# Interface mutations in a minibinder against a Bacilli glyoxalase-family protein

Target, a glyoxalase/fosfomycin resistance/dioxygenase domain-containing protein: MKILKSYTRVYVHHLNATLNRYQQLLSTTVESRFKYPQKGLELASIGNLLLISGNEDSLRPFRTTQITFLVDDLDEFVVFFKQHHFQIIHPYQHVPTGKNITVKDPEGFIAEYVQHV

Starting minibinder, 93 residues: GLVSISTFTDNEGAEHIRYLFRYQLPIDEENPDEQEYDTEALMDQAWAKAKRIKKELEKENPDYTFKIAGVMQSIKKATLTELLVFKEIPKNQ

Co-folded model of the target and the binder:
């Protein structure tokens, strides 16, 4: 059970303008970009930031999620969550790029856990 | 090119067939660092490619339509990796 990388989530309406600002501020380049039309979202990673863009209706279900963890084996994390009474916010699901779950710990910390394909 | 055709079951128990295409392309071998890539243009190009593949898939599989389920790009050391994901949808339903 290993966390491979952590991303601070940044919800935006204007992806390209925001990316241009963070490329300058962080002196780095975009690592990845993902367009997800079924959710009305486009995402991009830069440094330790995950920019999540869409209109407000598209963003609203996800705004409470505070961080994204990239993990080695999501199924092991799910066993831990059940044993420690984490609340499921967004259910375990297979998505085009892998699988994810969003959970809330007993203190109210809401995090997404993602395993890539 | 095409790297997998797989099935998955959604939350309602319906089976879906997913086509995954993967491409790796060099984008700047002479200046691999320091470059600010125009990732909006790269995504637009990948989306255009996905639309062309959608049309080809529909031509080869006339009983189905295809939706572009997602387009992902990542850049590492001036290599662009693209994943293009399609969902197969029967026309008669």

The site centred on the target strand running from Glu31 to Tyr36, which paired with binder strand 3 through backbone hydrogen bonds. Binder helix 1 lay against this segment and reached target Asn16, while strands 2 to 4 met the target loop around Pro96.

All structures and effects described here were computational predictions, evaluated at the interface, and none was measured. Each variant was built on and compared with the reference, the best design up to that point.

## Helix 1 and the binder sheet

F8Y added a hydroxyl to binder Phe8, a strand 1 residue without a persistent target contact. Its predicted effect on binding was essentially nil, and it was not retained. Tyr8 rested against target His94, a contact that apparently added little.

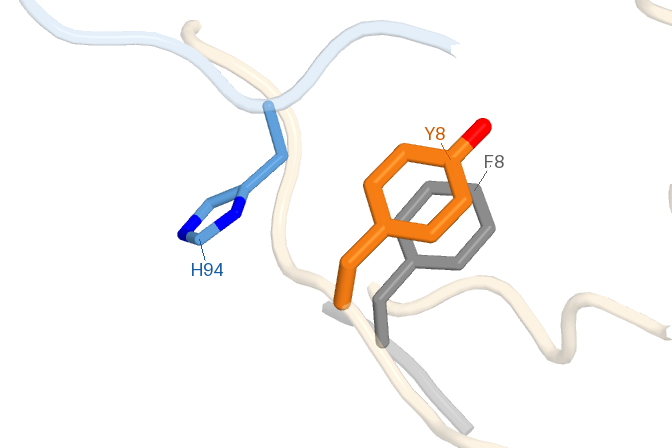
F8Y near target His94, with the old side chain in gray, the new one in orange and target residues in blue. Dashes in these pictures mark polar contacts in a single prediction; the text follows the consensus of the predictions, so the two can differ.

M43N replaced the helix 1 methionine that lay across target Arg33, Phe34 and Lys35. With it in the sequence, predicted affinity was far lower. The binder could not be placed reliably, probably because a short, polar amide cannot reproduce methionine's nonpolar packing.

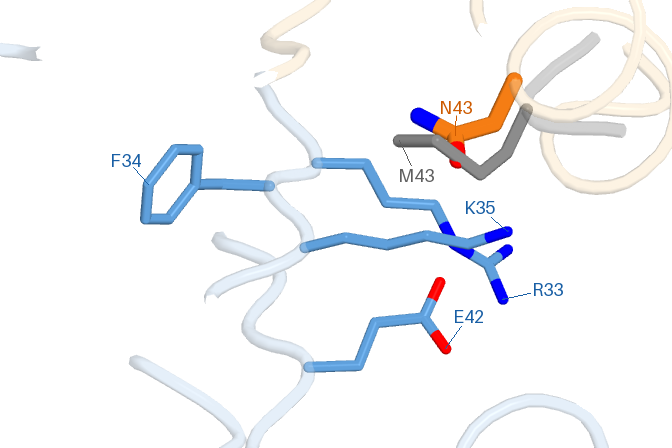
M43N with target Arg33, Phe34, Lys35 and Glu42.

R18Y, E40T and V71Y altered three hydrogen-bonding residues: binder Arg18 (strand 2) bonded to the backbone of target Val95, Glu40 (helix 1) to Asn16, and Val71 (strand 3), backbone to backbone, to Lys35. Swapping them in left a weaker predicted binder. Its placement was uncertain, and the loss could not be assigned to one mutation.

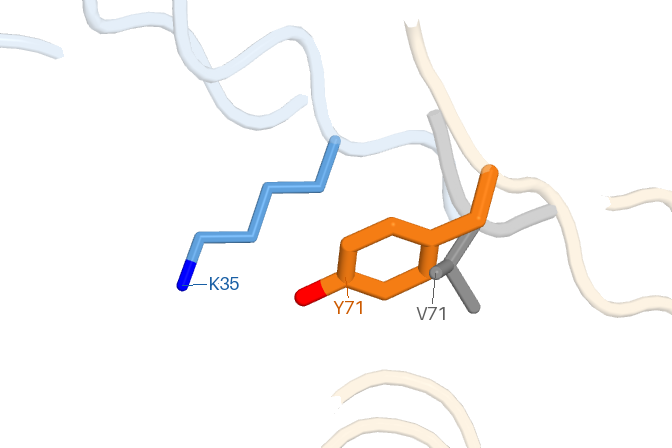
V71Y beside target Lys35.

T39F and I75F introduced two aromatic rings. Binder Thr39 (helix 1) had touched target Val30 and hydrogen-bonded to Arg33, while Ile75 (strand 3) paired with the Glu31 backbone. The combination impaired modelled binding. Both rings reached Val30 and Phe39 met Arg33, but the hydrogen bond from position 39 disappeared, as did the contact of binder Ser74 with target Ser32, suggesting crowding.

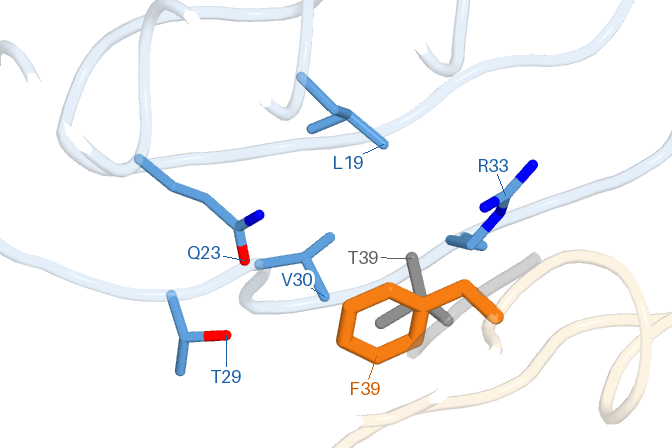
T39F among target Leu19, Gln23, Thr29, Val30 and Arg33.

T39I and Q73T changed two partners of target Arg33, binder Thr39 and the backbone-paired Gln73 of strand 3. Engineered into the reference, they were predicted to loosen binding. No dependable complex emerged. Isoleucine lacks threonine's hydroxyl, a plausible cost, although this variant did not separate the mutations.

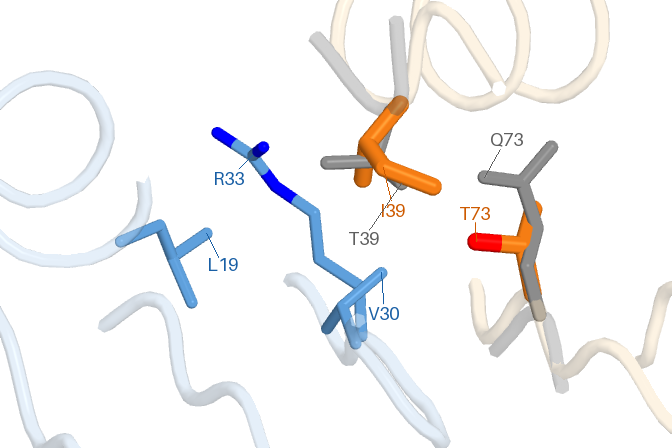
T39I and Q73T with target Leu19, Val30 and Arg33.

E40D and I75V shortened the binder residues that bonded to target Asn16 and Glu31, respectively. Their computed effect was to reduce binding. Both bonds survived, Asp40 gained a salt bridge to target Arg33, and binder Asn11 met target Gln93, so the contacts did not explain the decline.

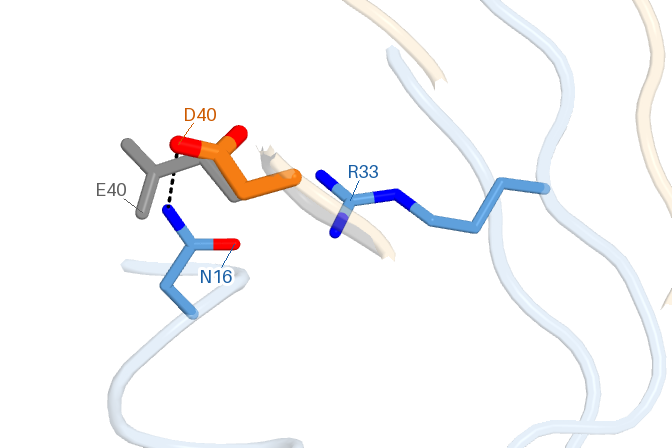
E40D with target Asn16 and Arg33.

E40N removed the charge facing target Asn16, and G70Q added a side chain where strand 3 grazed target Phe34, Lys35 and Pro37. With both present, expected affinity was much lower. The binding geometry was unresolved; either the altered Asn16 partner or a lack of room at position 70 could have been responsible.

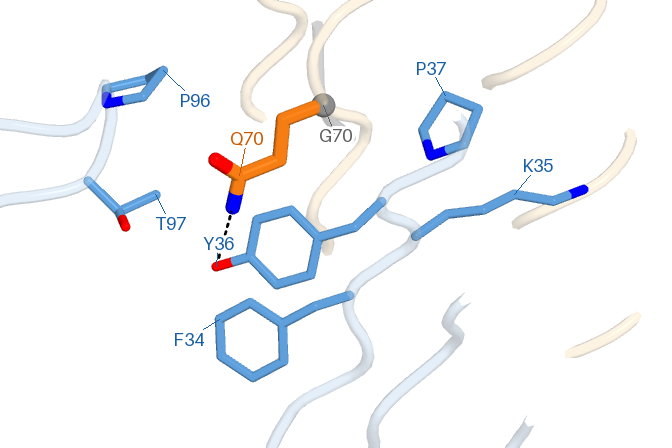
G70Q with target Phe34 to Pro37, Pro96 and Thr97.

## Helix 1 and the preceding loop

Y37S and W47R replaced two binder aromatics: loop residue Tyr37, which had no lasting target contact, and Trp47 of helix 1, which leaned on target Lys35 and Pro37. The exchange gave a much weaker predicted binder with no well-defined orientation. Arginine may be a poor neighbour for Lys35, though Tyr37 could also have supported the binder's fold.

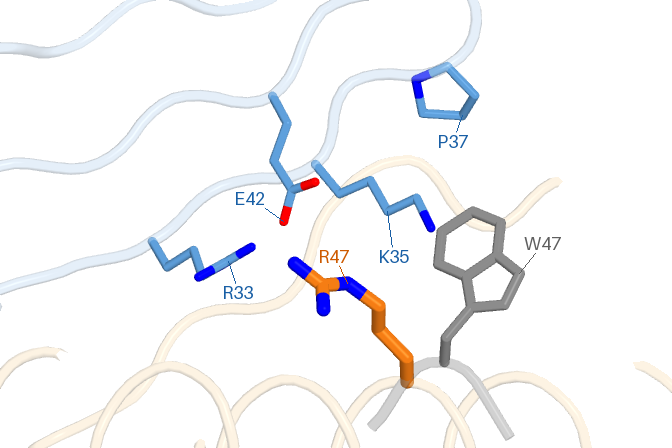
W47R overlaid on the reference pose, with target Arg33, Lys35, Pro37 and Glu42.

E36L, T39D and M72V spanned the loop, helix 1 and strand 3. Binder Glu36 had brushed target Gln23 and Thr29, Thr39 had engaged Val30 and Arg33, and Met72 had contacted Phe34 and Thr97. Together the mutations severely impaired computed binding, and new contacts could not be assigned. A carboxylate beside nonpolar Val30 and a shorter reach toward Phe34 were both possible causes.

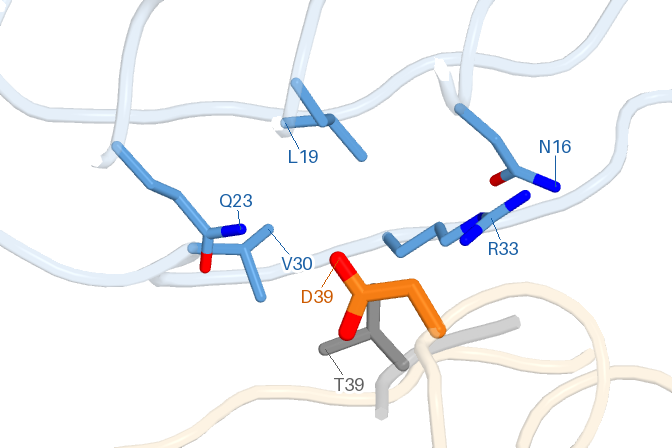
T39D among target Asn16, Leu19, Gln23, Val30 and Arg33.

## The paired strands and their flanks

V71E placed a charge on the binder residue whose backbone paired with target Lys35. Introduced into the reference, it greatly loosened predicted binding, and no reliable complex formed. Glutamate can make the same backbone bonds, so its side chain was the likely problem, perhaps through partial burial of the charge or a weaker preference for strands.

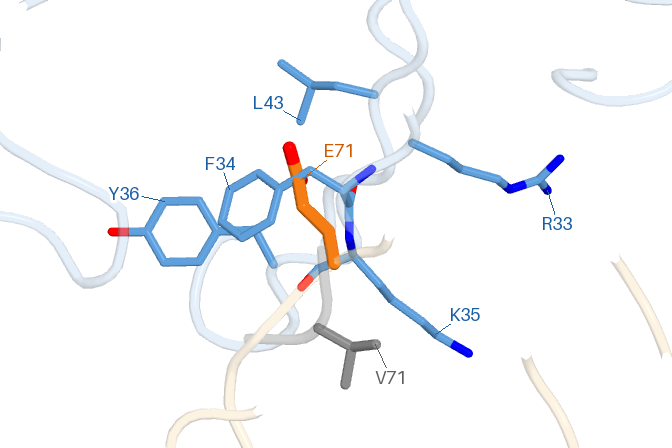
V71E overlaid on the reference pose, with target Arg33 to Tyr36 and Leu43.

M43L, V71G and Q73S altered the binder methionine covering target Arg33 to Lys35 and the residues paired with Lys35 and Arg33. Their modelled effect was a large reduction in binding. The binder's position was uncertain. Glycine and serine may have made strand 3 too flexible, or branched leucine may have fitted poorly.

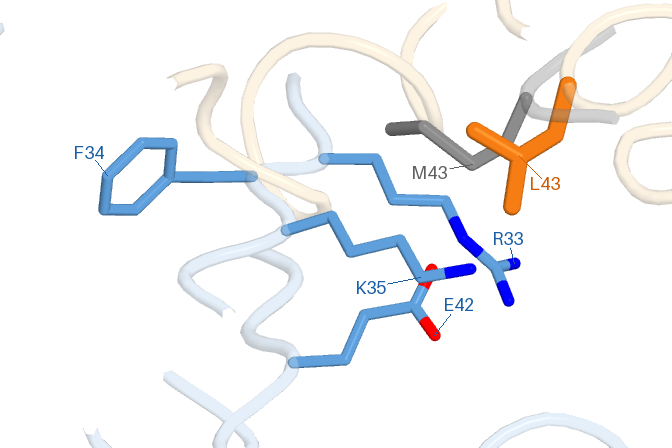
M43L overlaid on the reference pose, with target Arg33 to Lys35 and Glu42.

Q35T changed a binder loop residue that skimmed target Thr29, and I75V again shortened the partner of target Glu31. With both in place, predicted affinity was about unchanged, and the starting design remained the reference. Thr35 settled against Thr29, and Val75 kept the backbone bond. This apparent tolerance of valine pointed to E40D as the liability in the earlier pair.

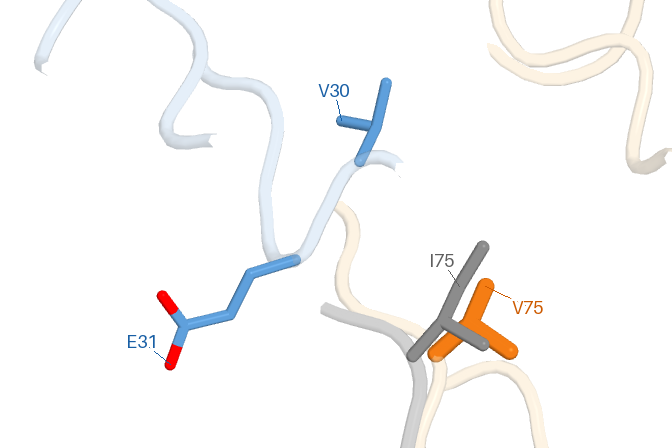
I75V beside target Val30 and Glu31.

Q73T, now alone, replaced the binder glutamine paired with target Arg33. The swap produced a stronger predicted binder, which became the reference. Thr73 made the same backbone bond, so the gain may reflect β-branched threonine's preference for strands. The result also implicated T39I in the earlier loss with T39I and Q73T.

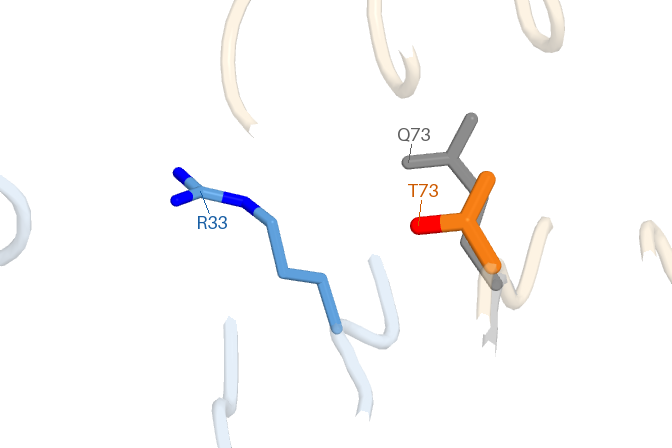
Q73T opposite target Arg33.

Q35V put a nonpolar side chain on the binder loop where glutamine lightly touched target Thr29. It did not appreciably move computed binding and was not kept. Valine made equally marginal contact, consistent with a peripheral position.

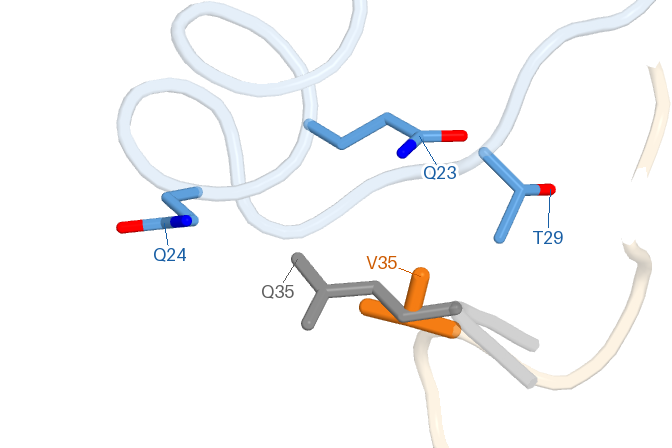
Q35V near target Gln23, Gln24 and Thr29.

F8Y, M72L and I75Q were combined in the binder sheet. In this reference, Phe8 touched target His94, Met72 lay against Phe34 and Thr97, and Ile75 paired with Glu31. The set tightened predicted binding and was carried forward. Tyr8 and Gln75 preserved their positions' contacts, while Leu72 kept Phe34 but lost Thr97. These contacts offered no clear explanation, and no single mutation could be credited.

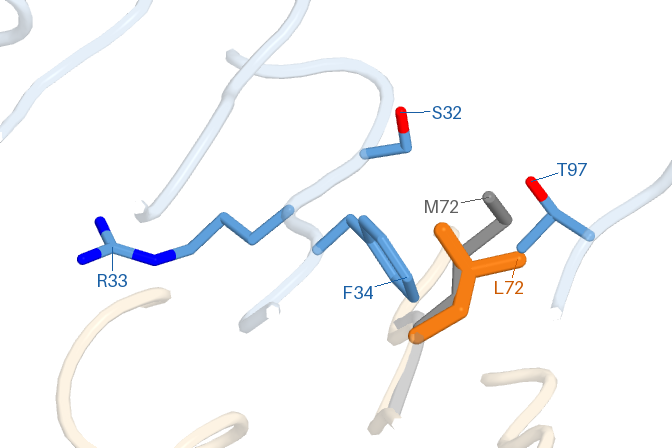
M72L with target Ser32, Arg33, Phe34 and Thr97.

Q75I restored isoleucine opposite target Glu31, and T79I changed a binder strand 4 residue with no stable target contact. Their predicted effect was a large improvement in binding, and both were retained. Ile75 kept the backbone bond, and Ile79 likewise lacked a stable contact. Elsewhere, binder Tyr8 gained packing with target Val95 and Pro96, and binder Asn11 bonded to the Tyr92 backbone, while Glu40 lost its packing with target Asn16 but kept the hydrogen bond. The strand-favoring isoleucines may have adjusted how the sheet met the target loop.

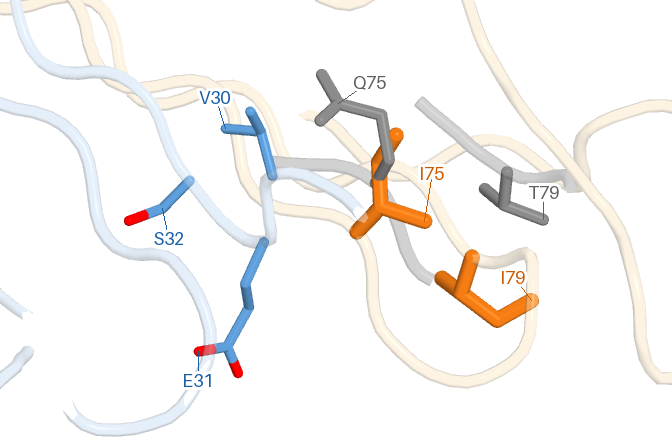
Q75I and T79I with target Val30, Glu31 and Ser32.

## The interface as a whole

The best design carried F8Y, M72L, Q73T and T79I. Its interface was confidently modelled, and it was predicted to bind far better than the starting design.

Final sequence: GLVSISTYTDNEGAEHIRYLFRYQLPIDEENPDEQEYDTEALMDQAWAKAKRIKKELEKENPDYTFKIAGVLTSIKKAILTELLVFKEIPKNQ

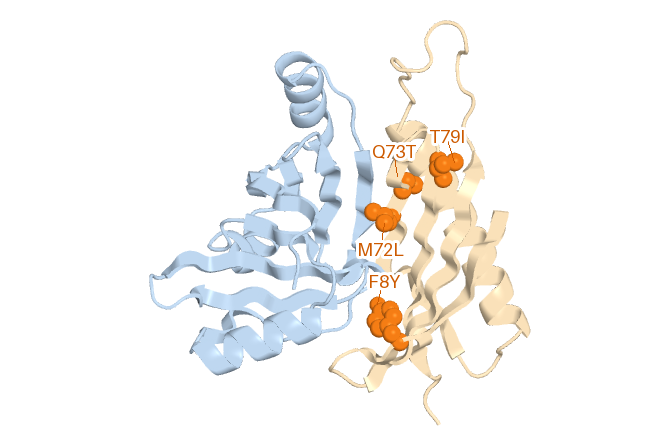
The final complex, with the target in pale blue, the binder in pale orange and side chains differing from the start as orange spheres.

The predictions favored a binder that extends the target's sheet, pairing positions 71, 73 and 75 with target Lys35, Arg33 and Glu31. Although these bonds used the backbone, side chains mattered: the best design had β-branched Val71, Thr73 and Ile75, with nonpolar Leu72 against target Phe34.

On helix 1, they favored long, nonpolar Met43 over the target strand and, on the less direct evidence of combined mutations, small, hydroxyl-bearing Thr39 by Val30 and Arg33, Glu40 by Asn16, and aromatic Trp47 on Lys35. The target loop from Tyr92 to Gly98 received packing from binder Tyr8, Leu83 and Val85 and hydrogen bonds to its backbone from Asn11 and Arg18.

The predictions most clearly disfavored a short polar residue at binder position 43 and a negative charge at 71. Combinations that replaced Thr39, Glu40 or Trp47, enlarged Gly70, or put glycine at 71 also fared worse, and added contacts alone did not ensure stronger predicted binding.